# Reading the interface of a minibinder against a JAB domain-containing protein

The starting design is a 73-residue minibinder that lays two helices across its target, a JAB domain-containing protein from Sphingomonadales.

Target sequence: MILRLSSNDWQQLLDWAESAGDAECCGLLRGVKGRVASVTLTENVAPDPRRNFEVNPAALIAVHKDARAGGLPLLGYFHSHPNGLAEPSASDVALAAPDACFWLIIAERTITAWQPAVINGRVAGFTPITLTVEG

Starting design: QTPEQLFADRKEVKQLERWYARKSKHIGNAKKQIAASKKGGKAWNDGMAAKAAYQGMRQLVLDFYNEVKPDMQ

On the binder's first helix, Gln15 hydrogen-bonds to target His64, Tyr77 and Asp99, while Arg18 bonds to the backbone of target residues 94 to 96. On the second, Met57 rests against target Val45 and Pro57, and Phe64 against target Ile61, His64 and Lys65. Binder Asp9, Glu12 and Asp71 form salt bridges with target Arg68.

All structures and outcomes here come from computational prediction, not from laboratory measurement. Each trial alters the current lead, initially the starting design, and is compared with it.

## Trial 1: Lys11 to Glu, Arg22 to Lys and Tyr54 to Phe

What happens when the first helix takes Glu11 and Lys22, and the second takes Phe54?

Result: The variant is predicted to bind worse. Lys11 originally lies against target Asp99, Arg22 meets target Glu54 and Leu95, and Tyr54 grazes target Pro47. Glu11 might repel that aspartate, but the variant cannot be placed reliably, so the cause stays open.

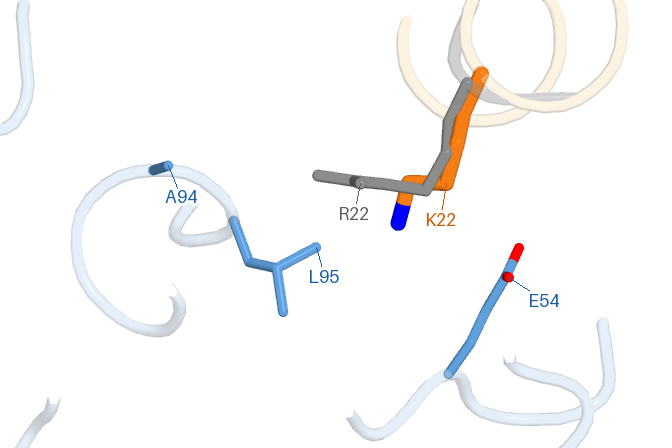
Binder Arg22 to Lys is shown with the old side chain gray, the new one orange, and target Glu54, Ala94 and Leu95 blue. In every panel, a dashed line is a polar contact in that particular model; the text counts only contacts that most of the models share.

## Trial 2: Arg22 to Val

How does the first helix fare with a short, nonpolar valine replacing Arg22?

Result: This is a large predicted gain, and Val22 is carried forward. Valine keeps arginine's contact with target Leu95 and leaves target Glu54, which now hydrogen-bonds to binder His26. Binder Arg18 gives up a backbone bond but settles against target Leu95, and binder Lys23 reaches target Pro57. A compact residue may let these neighbours fit more closely.

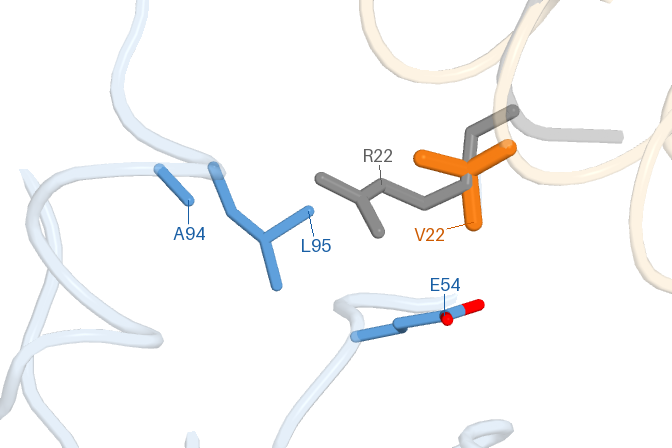
Binder Arg22 to Val appears beside target Glu54, Ala94 and Leu95.

## Trial 3: Phe64 to Trp and Pro70 to Gly

What follows from a larger ring at 64 and a flexible glycine at 70, both in the second helix?

Result: The modelled interaction gets stronger, and both substitutions join the current lead. Trp64 still meets target Ile61 and Lys65 but trades target His64 for Arg68, which binder Val68 stops touching. Neither residue at 70 has a steady target contact, though glycine could alter the backbone. Neither substitution can take the credit alone.

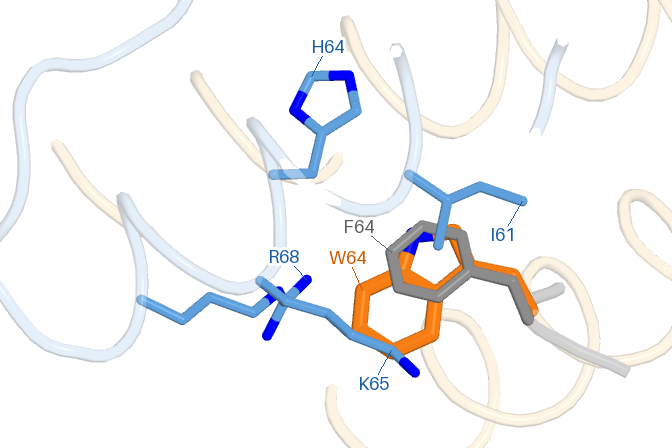
Binder Phe64 to Trp is drawn with target Ile61, His64, Lys65 and Arg68.

## Trial 4: Gln15 to Leu

What does exchanging the first helix's polar Gln15 for leucine do?

Result: The design is predicted to bind worse, so Gln15 stays. Leucine cannot make glutamine's hydrogen bonds to target His64, Tyr77 and Asp99, and only skims the site. Binder Lys14 and Val22 also lose contact with target Pro98 and Leu95, respectively. This patch appears to need a polar partner.

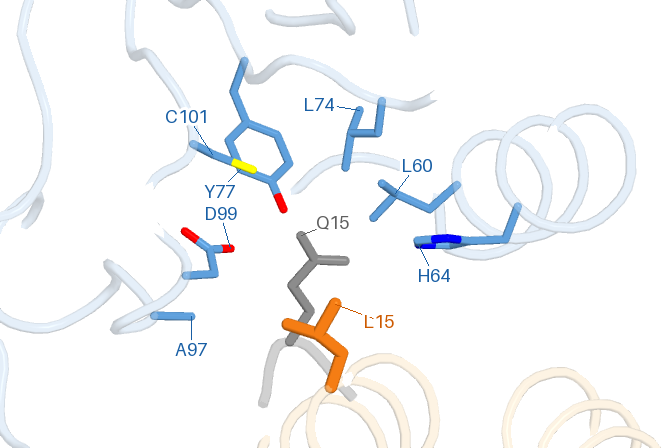
Binder Gln15 to Leu is shown among target residues including His64, Tyr77, Ala97 and Asp99.

## Trial 5: Val22 to Phe and Trp64 to Leu

Suppose the first helix gains a ring with Phe22 while the second gives one up with Leu64: what then?

Result: A large predicted loss leaves the current lead in place. Val22 had touched target Leu95, and Trp64 target Ile61, Lys65 and Arg68. The variant has no dependable bound arrangement, so crowding at 22 and reduced coverage at 64 are only possibilities.

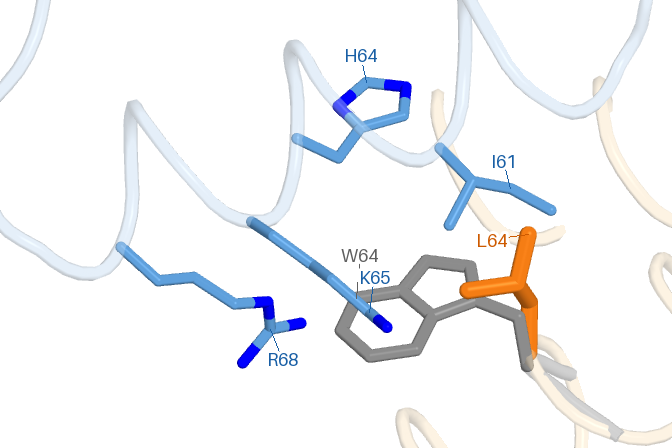
Binder Trp64 to Leu, laid onto the earlier design's pose, appears with target Ile61, His64, Lys65 and Arg68.

## Trial 6: Val22 to Arg

With Trp64 and Gly70 present, how does arginine do at 22?

Result: The modelled interaction gets much weaker, and Val22 is kept. Arginine retains the contact with target Leu95 and adds a salt bridge to target Glu54. However, binder Gln15 loses its bond to target Tyr77 and its packing against target Asp99, while binder Lys14 leaves target Pro98. The new charge pair may come at the expense of fit further along the helix.

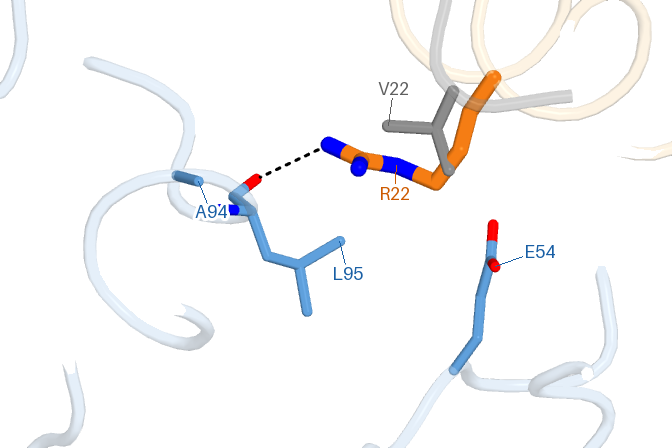
Binder Val22 to Arg is drawn near target Glu54, Ala94 and Leu95.

## Trial 7: Tyr54 to Arg

What if a flexible, charged arginine replaces the second helix's Tyr54?

Result: This variant is predicted to bind far worse and is set aside. In the current lead, Tyr54 lies against target Pro47 and hydrogen-bonds to the backbone of target Val45. Arginine keeps only the proline contact, and binder His26 no longer packs against target Glu54. Tyrosine's rigid ring probably holds its hydroxyl where this target loop can use it.

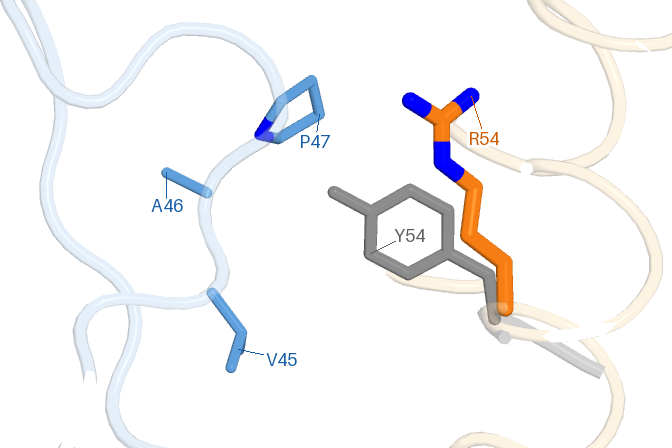
Binder Tyr54 to Arg is shown beside target Val45, Ala46 and Pro47.

## Trial 8: Trp19 to Glu

How does the design respond when bulky Trp19 on the first helix becomes an acidic glutamate?

Result: It is predicted to bind better, and Glu19 enters the current lead. Tryptophan had covered target Val55, Pro57 and Leu60, which glutamate merely brushes, and binder Asp71 loses its salt bridge to target Arg68. These contacts do not explain the gain.

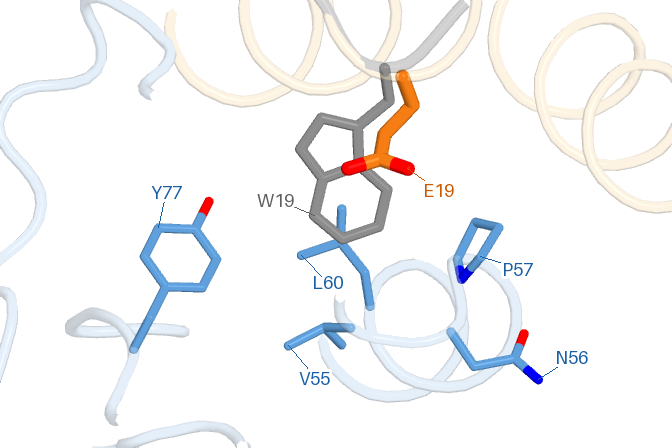
Binder Trp19 to Glu appears with target Val55, Asn56, Pro57, Leu60 and Tyr77.

## Trial 9: Trp64 to Phe

What comes of returning position 64 to phenylalanine while keeping Gly70?

Result: Predicted binding is about the same, and Trp64 remains. Both rings meet target Ile61 and Lys65. Phenylalanine touches target His64 instead of Arg68, and binder Asp71 regains its bridge to that arginine. Either aromatic residue seems to suit this target helix.

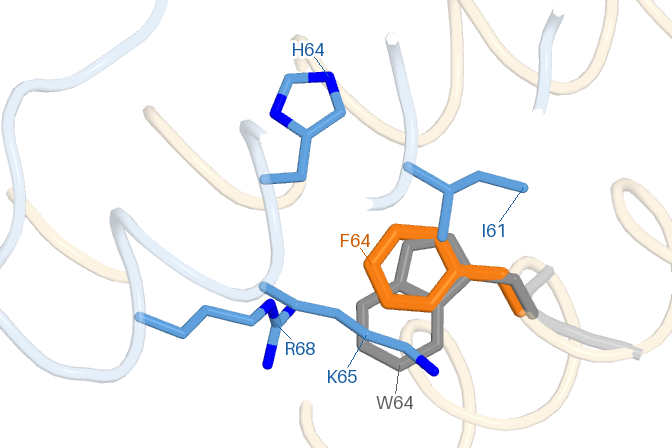
Binder Trp64 to Phe is shown against target Ile61, His64, Lys65 and Arg68.

## Trial 10: Val22 to Arg

Now that Glu19 sits one helical turn away, what does arginine at 22 do?

Result: The predicted loss is large, so valine stays. Arginine again touches target Leu95 and bridges to target Glu54. That glutamate now has binder Glu19 close by and loses its packing with binder His26. Repulsion between the acids may contribute, although arginine also fared poorly before Glu19 was present.

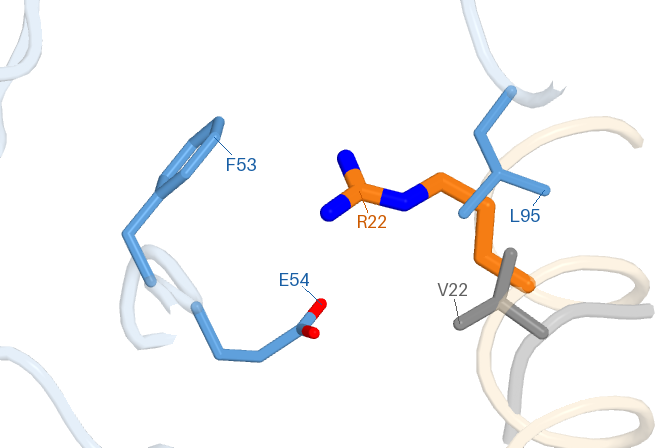
Binder Val22 to Arg is drawn with target Phe53, Glu54 and Leu95.

## Trial 11: Gln15 to Lys and Tyr54 to Ile

What is the effect of a charged lysine at 15 together with a branched isoleucine at 54?

Result: The modelled interaction becomes far weaker, and neither is kept. Lys15 replaces glutamine's hydrogen-bond network with a salt bridge to target Asp99. Ile54 has no lasting target contact, giving up tyrosine's hold on target Val45 and Pro47. Binder Glu12 also loses its bridge to target Arg68. Both positions are sensitive when changed alone, so either could be responsible.

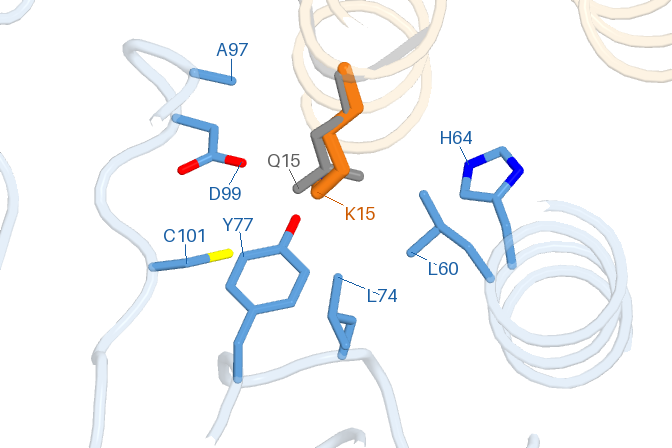
Binder Gln15 to Lys appears among target residues including His64, Tyr77 and Asp99.

## Trial 12: Glu12 to Leu, Val22 to Arg and Trp64 to Phe

How do Leu12 and Arg22 on the first helix combine with Phe64 on the second?

Result: Together they give a predicted gain, and all three are carried forward. Leu12 keeps glutamate's contact with target His64 without its bridge to target Arg68, which binder Asp71 engages again. Arg22 meets target Glu54 and Leu95, and Phe64 covers target Ile61, His64 and Lys65. Binder Gln15 leaves target Asp99 and, along with binder Glu19, settles against target Leu60.

Made separately in the same design, Arg22 is a large predicted loss and Phe64 is neutral. That points toward Leu12, perhaps as a nonpolar partner for the histidine ring, but its effect may depend on the combination.

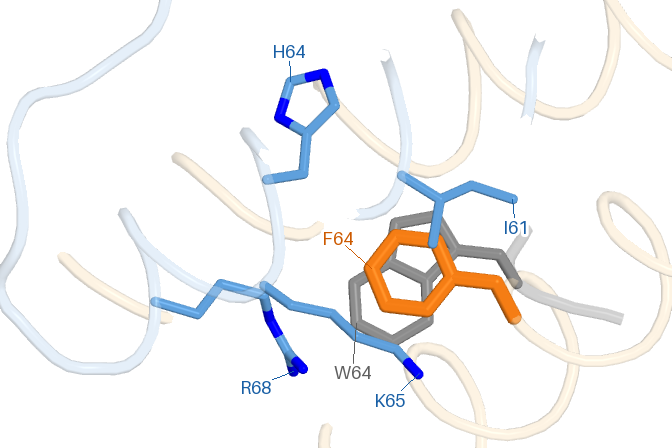
Binder Trp64 to Phe is drawn beside target Ile61, His64, Lys65 and Arg68.

## Trial 13: Tyr54 to Phe, Phe64 to Met and Val68 to Gln

What happens when the second helix takes Phe54, Met64 and Gln68 at once?

Result: The variant is predicted to bind much worse and is dropped. Phe54 touches target Pro47 and Glu54 but lacks the hydroxyl for bonding to target Val45. Met64 keeps target Ile61 while moving from target His64 and Lys65 to Pro57 and Ala58. Gln68 loses valine's faint contact with target Arg68. The whole binder shifts and its Gln15 parts from target Tyr77, so blame is hard to assign.

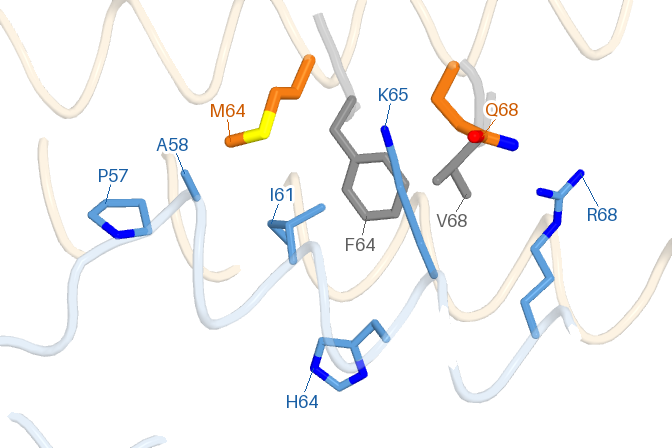
Binder Phe64 to Met and Val68 to Gln are shown with target Pro57, Ala58, Ile61, His64, Lys65 and Arg68.

## Trial 14: Arg22 to Asn and Phe64 to Gln

How do neutral amides fare, with asparagine at 22 and glutamine at 64?

Result: They bring a large predicted loss, and the current lead stands. Asn22 hardly reaches arginine's partners, target Glu54 and Leu95. Gln64 touches target Ile61 and hydrogen-bonds to target Lys65, but loses the ring's contact with target His64. Binder Lys23 and His26 also lose packing. The added polar contact probably cannot make up for a looser fit.

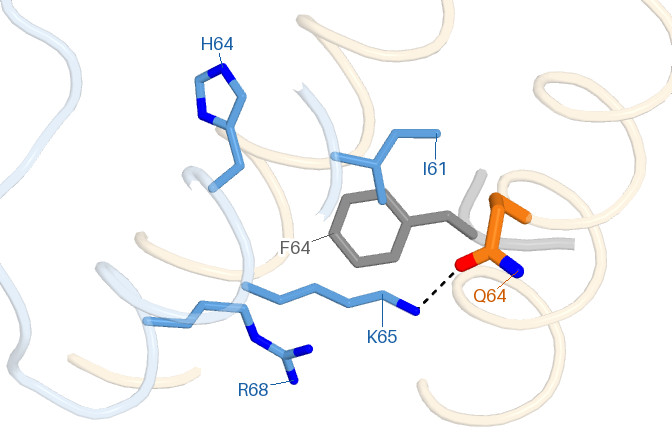
Binder Phe64 to Gln appears with target Ile61, His64, Lys65 and Arg68.

## Trial 15: Asp9 to Leu, Arg22 to Pro and Leu60 to Phe

What do Leu9 and Pro22 in the first helix do alongside Phe60 in the second?

Result: The modelled interaction weakens greatly, and none is retained. Asp9 and Arg22 had formed salt bridges with target Arg68 and Glu54, respectively, while Leu60 grazed target Ala58 and Ile61. The variant's placement is too uncertain to read new contacts. Proline tends to break helices, making it a plausible but unproven cause.

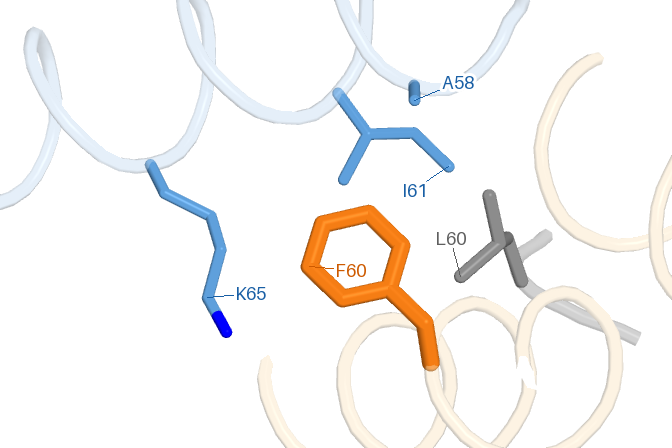
Binder Leu60 to Phe is drawn near target Ala58, Ile61 and Lys65.

## Trial 16: Leu12 to Glu and Glu19 to Met

What if the first helix regains glutamate at 12 and takes methionine at 19?

Result: The pair is predicted to bind worse, so Leu12 and Glu19 stay. Glu12 touches target His64, as leucine does, without recovering its earlier salt bridge. Met19 keeps target Leu60 and adds Pro57, while binder Lys14 and Gln15 gain hydrogen bonds. The added contacts do not account for the loss, though the outcome is consistent with a preference for leucine at 12.

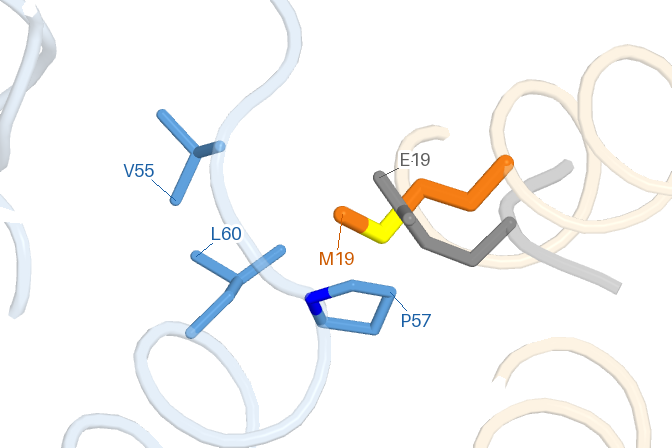
Binder Glu19 to Met is shown beside target Val55, Pro57 and Leu60.

## Trial 17: Glu67 to Leu

What follows when leucine replaces acidic Glu67 on the second helix?

Result: The modelled interaction is essentially unchanged, and Glu67 is kept. Glutamate only skirts target Lys65 and Arg68, and leucine just brushes the latter, suggesting a peripheral position. Binder Arg22 loses its bridge to target Glu54 at no evident cost.

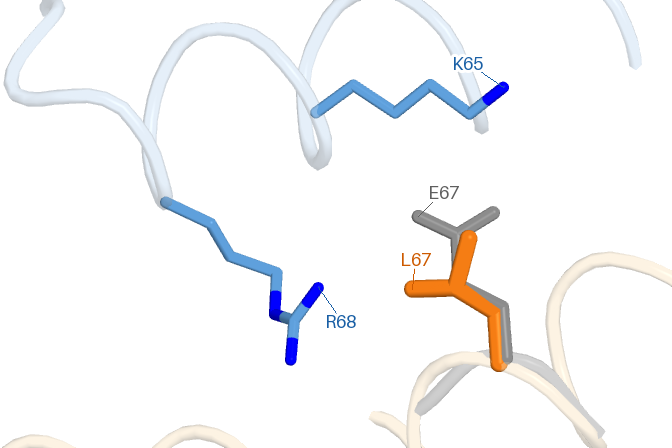
Binder Glu67 to Leu appears near target Lys65 and Arg68.

## Trial 18: Gln5 to Glu, Arg22 to Met and Lys31 to Glu

How does a more negative first helix, carrying Glu5, Met22 and Glu31, perform?

Result: Predicted binding holds about level, and the current lead is retained. Positions 5 and 31 make no steady target contact before or after. Met22 lies against target Glu54 without arginine's salt bridge or its contact with target Leu95, again suggesting that the bridge is dispensable.

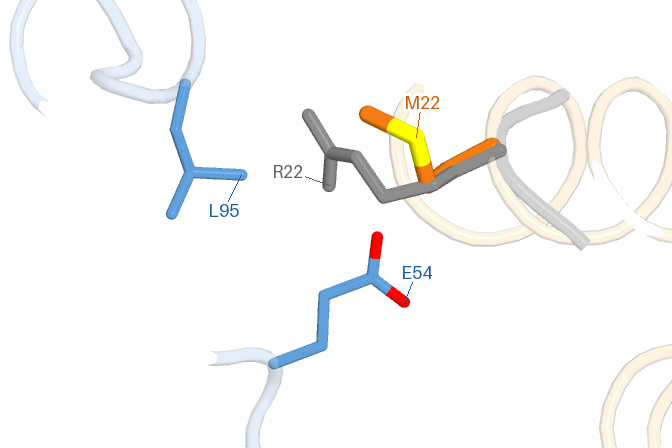
Binder Arg22 to Met is drawn with target Glu54 and Leu95.

## The final design and what the target favors

The best design in the series comes from trial 12 and is predicted to bind far better than the start, with a confidently modelled interface. Its net substitutions are Glu12 to Leu, Trp19 to Glu and Pro70 to Gly.

Final design: QTPEQLFADRKLVKQLEREYARKSKHIGNAKKQIAASKKGGKAWNDGMAAKAAYQGMRQLVLDFYNEVKGDMQ

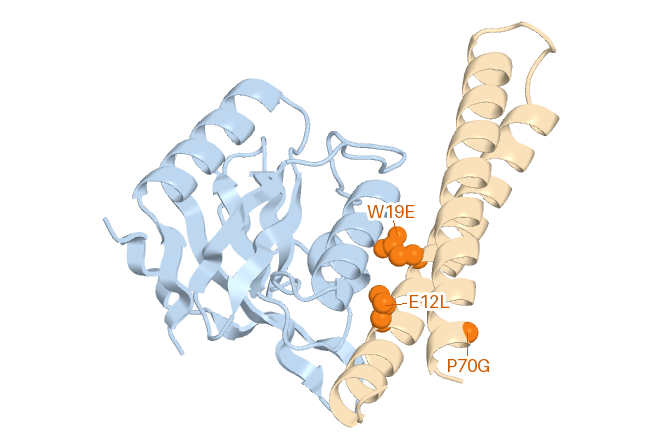
The whole final complex shows the target in pale blue and the binder in pale orange, with side chains that differ from the start as orange spheres.

The predictions favor glutamine at binder position 15, hydrogen-bonding to target His64 and Tyr77, and tyrosine at 54, engaging target Pro47 and the Val45 backbone. At binder position 64 they favor phenylalanine or tryptophan across target Ile61 and Lys65. Around these, binder Asp9 and Asp71 pair with target Arg68, binder Lys23 and His26 engage target Glu54, and binder Met57 and Val61 cover target Pro57.

On the first helix, the predictions prefer glutamate to tryptophan at 19 and, less certainly, leucine at 12. Position 22 depends on its surroundings: valine is strongly favored over arginine in designs with Glu12, while arginine or methionine is accommodated in designs with Leu12 and Phe64. The predictions argue against replacing Gln15 or Tyr54 and, from combined substitutions only, against a nonaromatic residue at 64 or proline at 22. They also caution against adding a salt bridge at the expense of neighbouring contacts.